Scientist: An arginine stands between an aspartate and a histidine in one loop of our target, TNF receptor superfamily member 11b, at a site made mostly of loops.

The target reads: LNNTTCCQTLVILYEASLSWAFQQQAEQPTYQHRDPATSAFLTCNQCPPGTAVKRHCTADMPTECQPCPDRHFAENWHWGEKCQYCTSVCKERQLVKQQCNSTHDQLCECAPGFHLVIEFCIAHKACSPGYGVVFSPSPALCFLAVRGYQGF

The starting antibody Fv, numbered sequentially along each chain, reads: VH: QVQLVESGGGSVQPGRSLRLSCEASGFTFSKGYMHWVRQPPGKGLEWVSSINKDGSTAAYADSVKGRFTISRDNARNSLYLQMNSLRLEDTAFYYCAKEKQEEGNYPGPFDYWGQGTLVTVSS VL: QSVLTQPPSASGTPGQRVTISCSGSSSNIGLDLVYWYQQLPGTAPKLLIYRVNKRASGVPDRFSGSRSGTSASLAISGLRSEDEADYYCAAHDLSLDGHVVFGTGTKVTVL

Structure prediction before any mutation:
Amino acid sequence: LNNTTCCQTLVILYEASLSWAFQQQAEQPTYQHRDPATSAFLTCNQCPPGTAVKRHCTADMPTECQPCPDRHFAENWHWGEKCQYCTSVCKERQLVKQQCNSTHDQLCECAPGFHLVIEFCIAHKACSPGYGVVFSPSPALCFLAVRGYQGF
Amino acid sequence: QVQLVESGGGSVQPGRSLRLSCEASGFTFSKGYMHWVRQPPGKGLEWVSSINKDGSTAAYADSVKGRFTISRDNARNSLYLQMNSLRLEDTAFYYCAKEKQEEGNYPGPFDYWGQGTLVTVSS
Amino acid sequence: QSVLTQPPSASGTPGQRVTISCSGSSSNIGLDLVYWYQQLPGTAPKLLIYRVNKRASGVPDRFSGSRSGTSASLAISGLRSEDEADYYCAAHDLSLDGHVVFGTGTKVTVL
């Protein structure tokens, strides 16, 4: 009796977990759109990254999306009729990390010997005598690496 | 040497059509955006139209939208501008311009220009 | 409003420094996609400067560009008689779907 109830509970939880996971994968963001023909509000699916709305949904037809035009991008799901124009240009001391495509603007990274501070690439400072370059996920830092490394 | 040579200009009456051509050489034509820019005599530069590498996307100034059609033939290294329903205000020198070819798909300047072809629209 | 505004004229004597301003907005000049063109009398425009301050191939180093906020500037140092021309700034403009807009033009006269 208890074993039967336990197994049914596990099956129910398993099926609920699968349903939740499937629903998470299948859900798409939506938006509210007033149908110009009927004045009714409709729940339309948004367009995925790399596309924009060509035609908003109607009672009979879902949202129609079209690819972003050349040199345009959309990073996120949205319901705009236009994509953003690519304008990111790598500055002095930067290299192209990834070119503009339909899902993002051009991405830049600091050239070797430079590190990012806020939005600018700043040269690594030559370490003063008694200091050395220490590991960093991003910028090179100078730490006291000679006698008294324990903070001095 | 990069060369752009426009042709097809002339005098026409309002409402008529002209087709401009631009023959390109000295670079890989199919790798870059091409543009038409016009300049009324004695006046400034005005962007008219742009077309992407394979001709799949074109853009137009509001003043010419619906009347002008840009196209390209990458096999012939040729750029075209079909101008319909011409108006007096379309009178200008028309330049073919090449966009600087950068690595990546991002905008650049017009680094080479043709010498222009004159279109005169008059009664 | 005019998209990019330039003074209609500028002048100097040989050897002087002449500057030309170009006023725009955050949707164009502010994006660092700023260009300068020289148009000698009776000729097509020629690229001088791109991306604010980079000289095109073959352009002498006496031509330089800069930007501060939504205003760009072209400087001609060591002015020469062959510099007498019309000068246009240009930029890509986000409010115009990324299309290029030209400045109103500046006629430089060498006195």

Colleague: All structures and binding effects here are computed, with none measured at the bench. The starting antibody has no reliably predicted placement on the target.

Scientist: What does light-chain L94S do, in CDR-L3?

Colleague: Predicted affinity is about the same. Trading a greasy leucine for a small hydroxyl leaves the placement uncertain, and the start remains the working design.

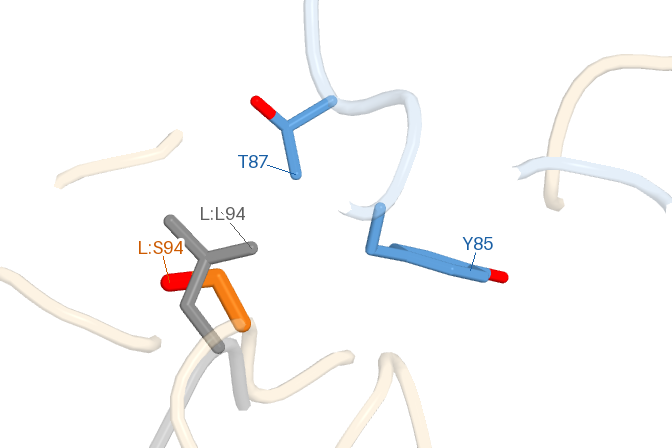
Light-chain L94S near target Tyr85 and Thr87, with the old side chain gray, the new one orange and target residues blue. Here and below, any dashes link polar atoms that lie close in one sampled model; the text counts only contacts that most of the models share.

Scientist: And light-chain G98P, in the same loop?

Colleague: Predicted affinity is lower. Proline may restrict a backbone that needs glycine's freedom, but neither version docks clearly enough for contacts to tell us.

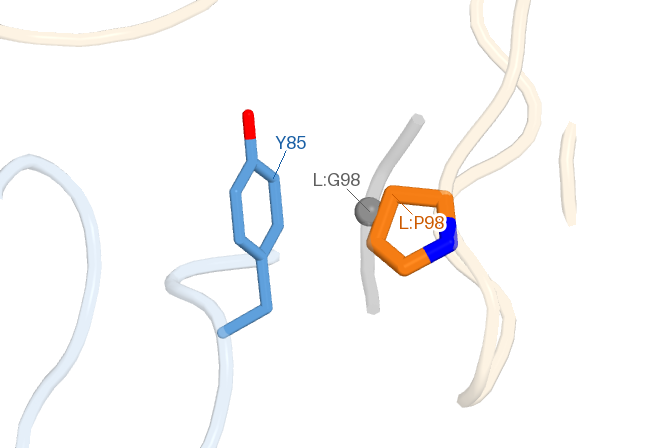
Light-chain G98P with target Tyr85.

Scientist: What about light-chain D32S, in CDR-L1?

Colleague: It leaves predicted affinity essentially unchanged. Removing the negative charge brings no settled binding mode, so the aspartate stays.

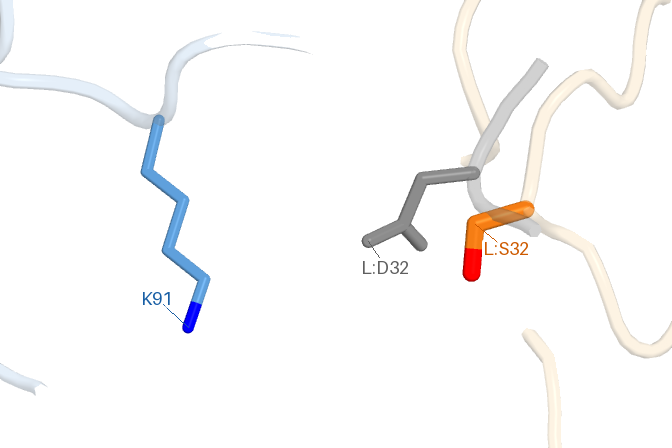
Light-chain D32S with target Lys91.

Scientist: Suppose we combine heavy-chain F110L, in CDR-H3, with light-chain L94S?

Colleague: Predicted affinity is higher, and this becomes the working design. The antibody now takes a definite position, with light-chain Ser94 just brushing target Tyr85 and Thr87. Heavy-chain Leu110 makes no lasting contact with the target, so the smaller side chain may act indirectly, through the loop's shape. Since L94S alone was neutral, the gain could come from F110L or from the pairing.

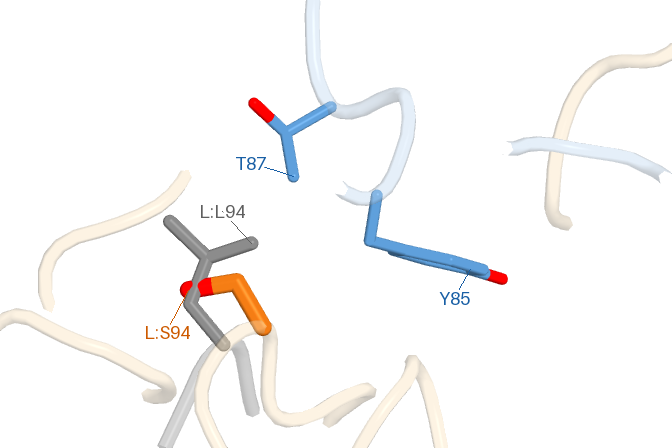
Light-chain L94S with target Tyr85 and Thr87.

Scientist: How does heavy-chain N52I with light-chain L33Y fare?

Colleague: Far lower predicted affinity, and the placement becomes uncertain again. Heavy-chain Asn52, in CDR-H2, lay against target Asp70 and hydrogen-bonded to it, which isoleucine's side chain cannot do. Light-chain Leu33, in CDR-L1, rested on target Thr87 and Val89, where tyrosine may be too bulky. Either change could be responsible.

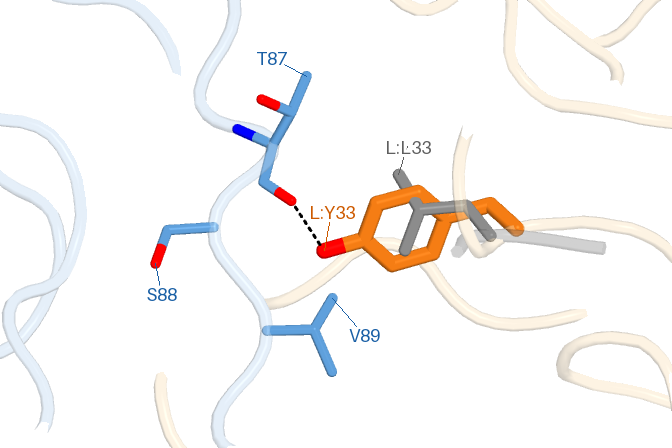
Light-chain L33Y with target Thr87, Ser88 and Val89.

Scientist: What happens with heavy-chain P107I, in CDR-H3?

Colleague: That lowers predicted affinity. The proline nestled against target Arg71 and Tyr85, whereas the isoleucine variant has no dependable docking. Both are nonpolar, so the ring's compact shape or its restraint on the backbone probably matters.

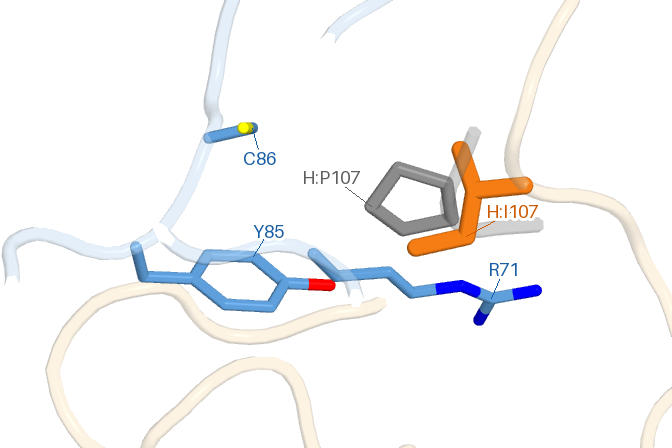
Heavy-chain P107I with target Arg71, Tyr85 and Cys86.

Scientist: And heavy-chain A58T/G104H?

Colleague: Predicted affinity comes out higher, and both changes join the working design. In CDR-H3, Gly104 only grazed target Gln99, while histidine lays a ring against both Gln99 and Val96 of the target. Neighbouring heavy-chain Asn105 gains a backbone hydrogen bond to target Arg71, though light-chain Leu33 leaves target Thr87. Position 58, in CDR-H2, has no persistent contact before or after. The added histidine surface is a plausible cause, but it isn't tested alone.

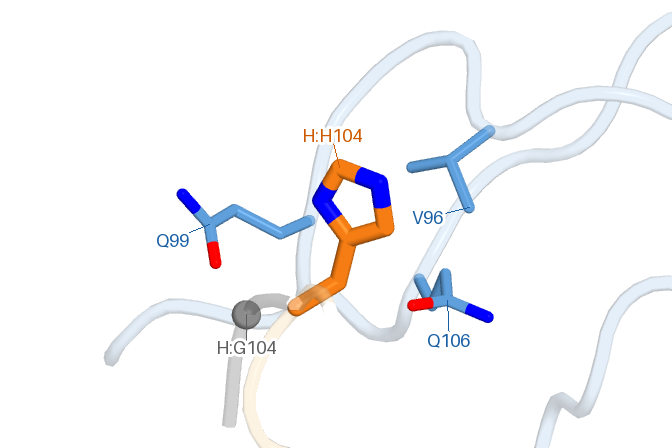
Heavy-chain G104H with target Val96, Gln99 and Gln106.

Scientist: What about heavy-chain Y106H with light-chain D97N?

Colleague: This variant's predicted affinity is lower. In CDR-H3, histidine keeps the backbone hydrogen bond to target Arg71, but swaps tyrosine's packing against target Val89 and Gln106 for a hydrogen bond to the backbone of target Ser88. In CDR-L3, asparagine keeps the backbone bond to target His72 and still touches target Lys82, but cannot form aspartate's salt bridge with it. That lost charge may outweigh new contacts from heavy-chain Tyr33 and His104, although the two changes aren't separated.

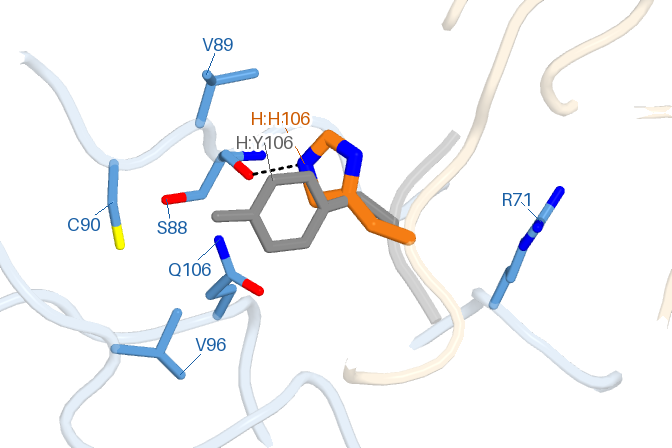
Heavy-chain Y106H with target Arg71, Ser88, Val89, Cys90, Val96 and Gln106.

Scientist: And light-chain S94D/D97M?

Colleague: Predicted affinity is much lower, with no trustworthy placement left. Methionine cannot supply the salt bridge to target Lys82, and aspartate puts a charge where serine lightly met target Tyr85 and Thr87. Either might be costly.

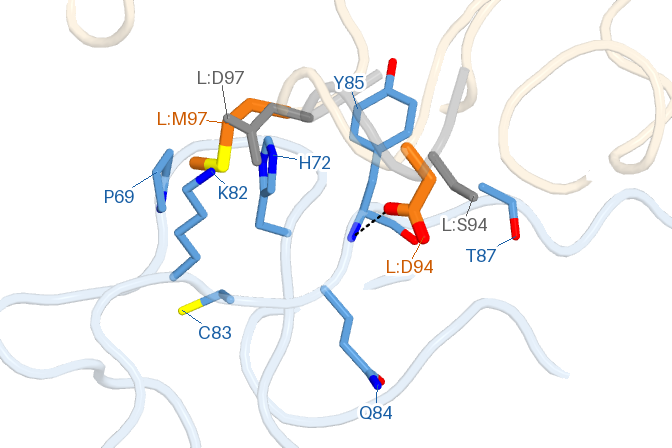
Light-chain S94D/D97M with target residues including His72, Lys82, Tyr85 and Thr87.

Scientist: What does light-chain D97E do?

Colleague: There is no real shift in predicted affinity. Glutamate preserves the backbone bond to target His72, along with the packing and salt bridge at target Lys82. An extra methylene seems tolerable when the charge remains. The working design keeps aspartate.

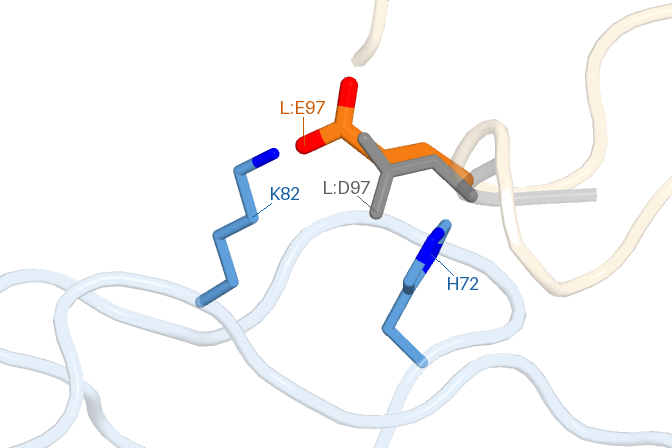
Light-chain D97E with target His72 and Lys82.

Scientist: And light-chain L33V?

Colleague: Predicted affinity holds about level. Leucine by now only skims target Val89, and the shorter valine does likewise, so there seems little to lose or gain. Leucine stays.

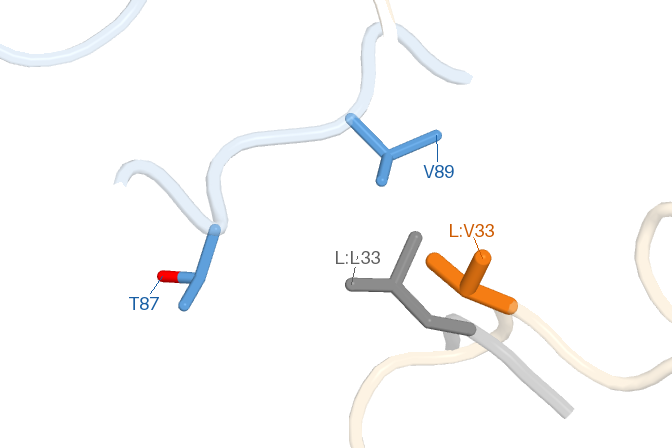
Light-chain L33V with target Thr87 and Val89.

Scientist: How about heavy-chain T57A, in CDR-H2?

Colleague: It gives far lower predicted affinity. Threonine sat against target Asp70 and hydrogen-bonded to its backbone. Alanine lacks the hydroxyl and some of the bulk, and the antibody no longer docks convincingly, which suggests this small contact is an anchor.

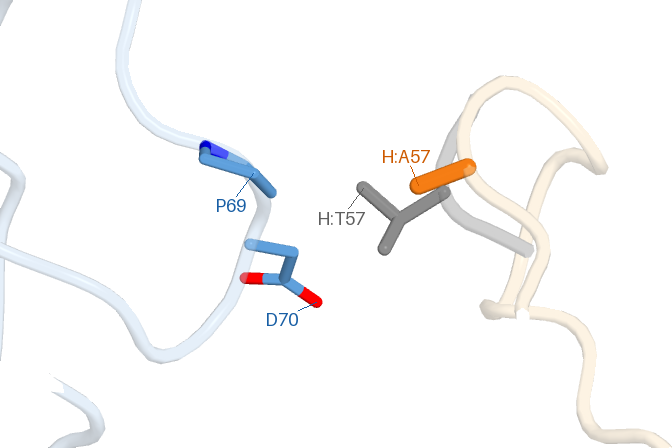
Heavy-chain T57A, laid onto the earlier design's pose, with target Pro69 and Asp70.

Scientist: What comes of light-chain D97E/G98T?

Colleague: Predicted affinity is sharply lower. Threonine presses against target His72 and Tyr85, where glycine only just reached Tyr85, and a few contacts appear elsewhere. But light-chain Glu97, while still touching target Lys82, loses both the salt bridge and the backbone bond to His72. D97E alone kept these, so threonine probably shifts the loop, perhaps together with glutamate. Proline's earlier result also fits a preference for glycine here.

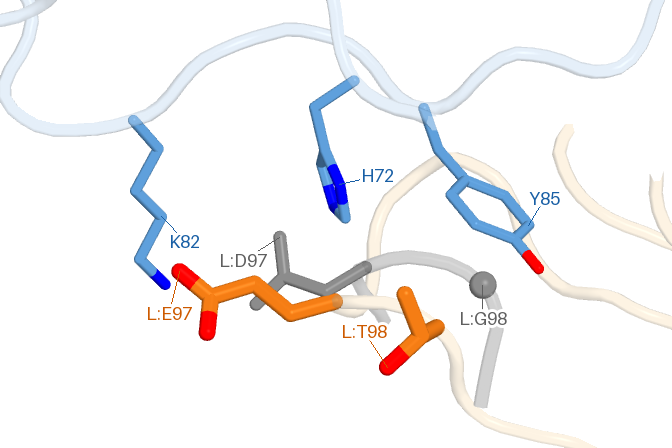
Light-chain D97E/G98T with target His72, Lys82 and Tyr85.

Scientist: And heavy-chain Y106D?

Colleague: Predicted affinity is higher, making this the working design. Aspartate retains the backbone bond to target Arg71 and replaces the packing against target Val89 and Gln106 with a hydrogen bond to Gln106. A short acceptor may suit that amide better than a large ring does. Heavy-chain Asn52 loses its hydrogen bond to target Asp70, so neither that bond nor the tyrosine's packing appears essential.

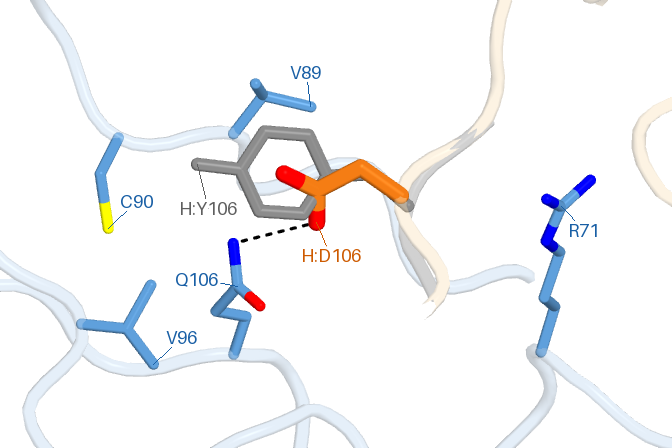
Heavy-chain Y106D with target Arg71, Val89, Cys90, Val96 and Gln106.

Scientist: Which design is best overall?

Colleague: That one, carrying heavy-chain A58T/G104H/Y106D/F110L and light-chain L94S. Its predicted affinity is far higher than the start's, though the modelled interface is only moderately certain.

Its sequence is: VH: QVQLVESGGGSVQPGRSLRLSCEASGFTFSKGYMHWVRQPPGKGLEWVSSINKDGSTTAYADSVKGRFTISRDNARNSLYLQMNSLRLEDTAFYYCAKEKQEEHNDPGPLDYWGQGTLVTVSS VL: QSVLTQPPSASGTPGQRVTISCSGSSSNIGLDLVYWYQQLPGTAPKLLIYRVNKRASGVPDRFSGSRSGTSASLAISGLRSEDEADYYCAAHDSSLDGHVVFGTGTKVTVL

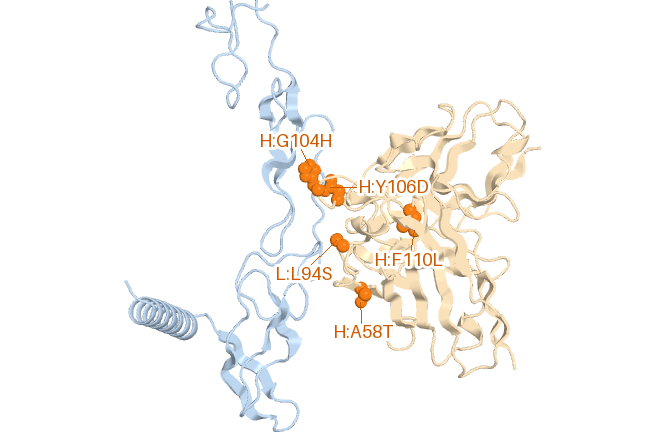
The whole final complex, with the target pale blue, the binder pale orange and side chains that differ from the start as orange spheres.

Scientist: So what does this target want from a binder?

Colleague: The predictions favor surrounding target Asp70 and Arg71 with heavy-chain partners. Thr57, Tyr33 and Asn105 hydrogen-bond to Asp70, while Arg71 takes a salt bridge from Glu99, backbone bonds from Asn105 and Asp106, and packing from Tyr33 and Pro107. They also favor a short acceptor at heavy-chain 106 facing target Gln106, and possibly a ring at heavy-chain 104 against target Val96.

On the light chain, they favor an acid at 97 for target Lys82, glycine at 98, and perhaps serine at 94 beside target Tyr85. Light-chain Arg51 meets target Val89 and Cys90, and light-chain Lys54 pairs with target Glu92, though neither is varied.

The changes to avoid are stripping the hydroxyl from heavy-chain 57, replacing heavy-chain Pro107, stiffening or enlarging light-chain 98, and probably neutralizing light-chain 97.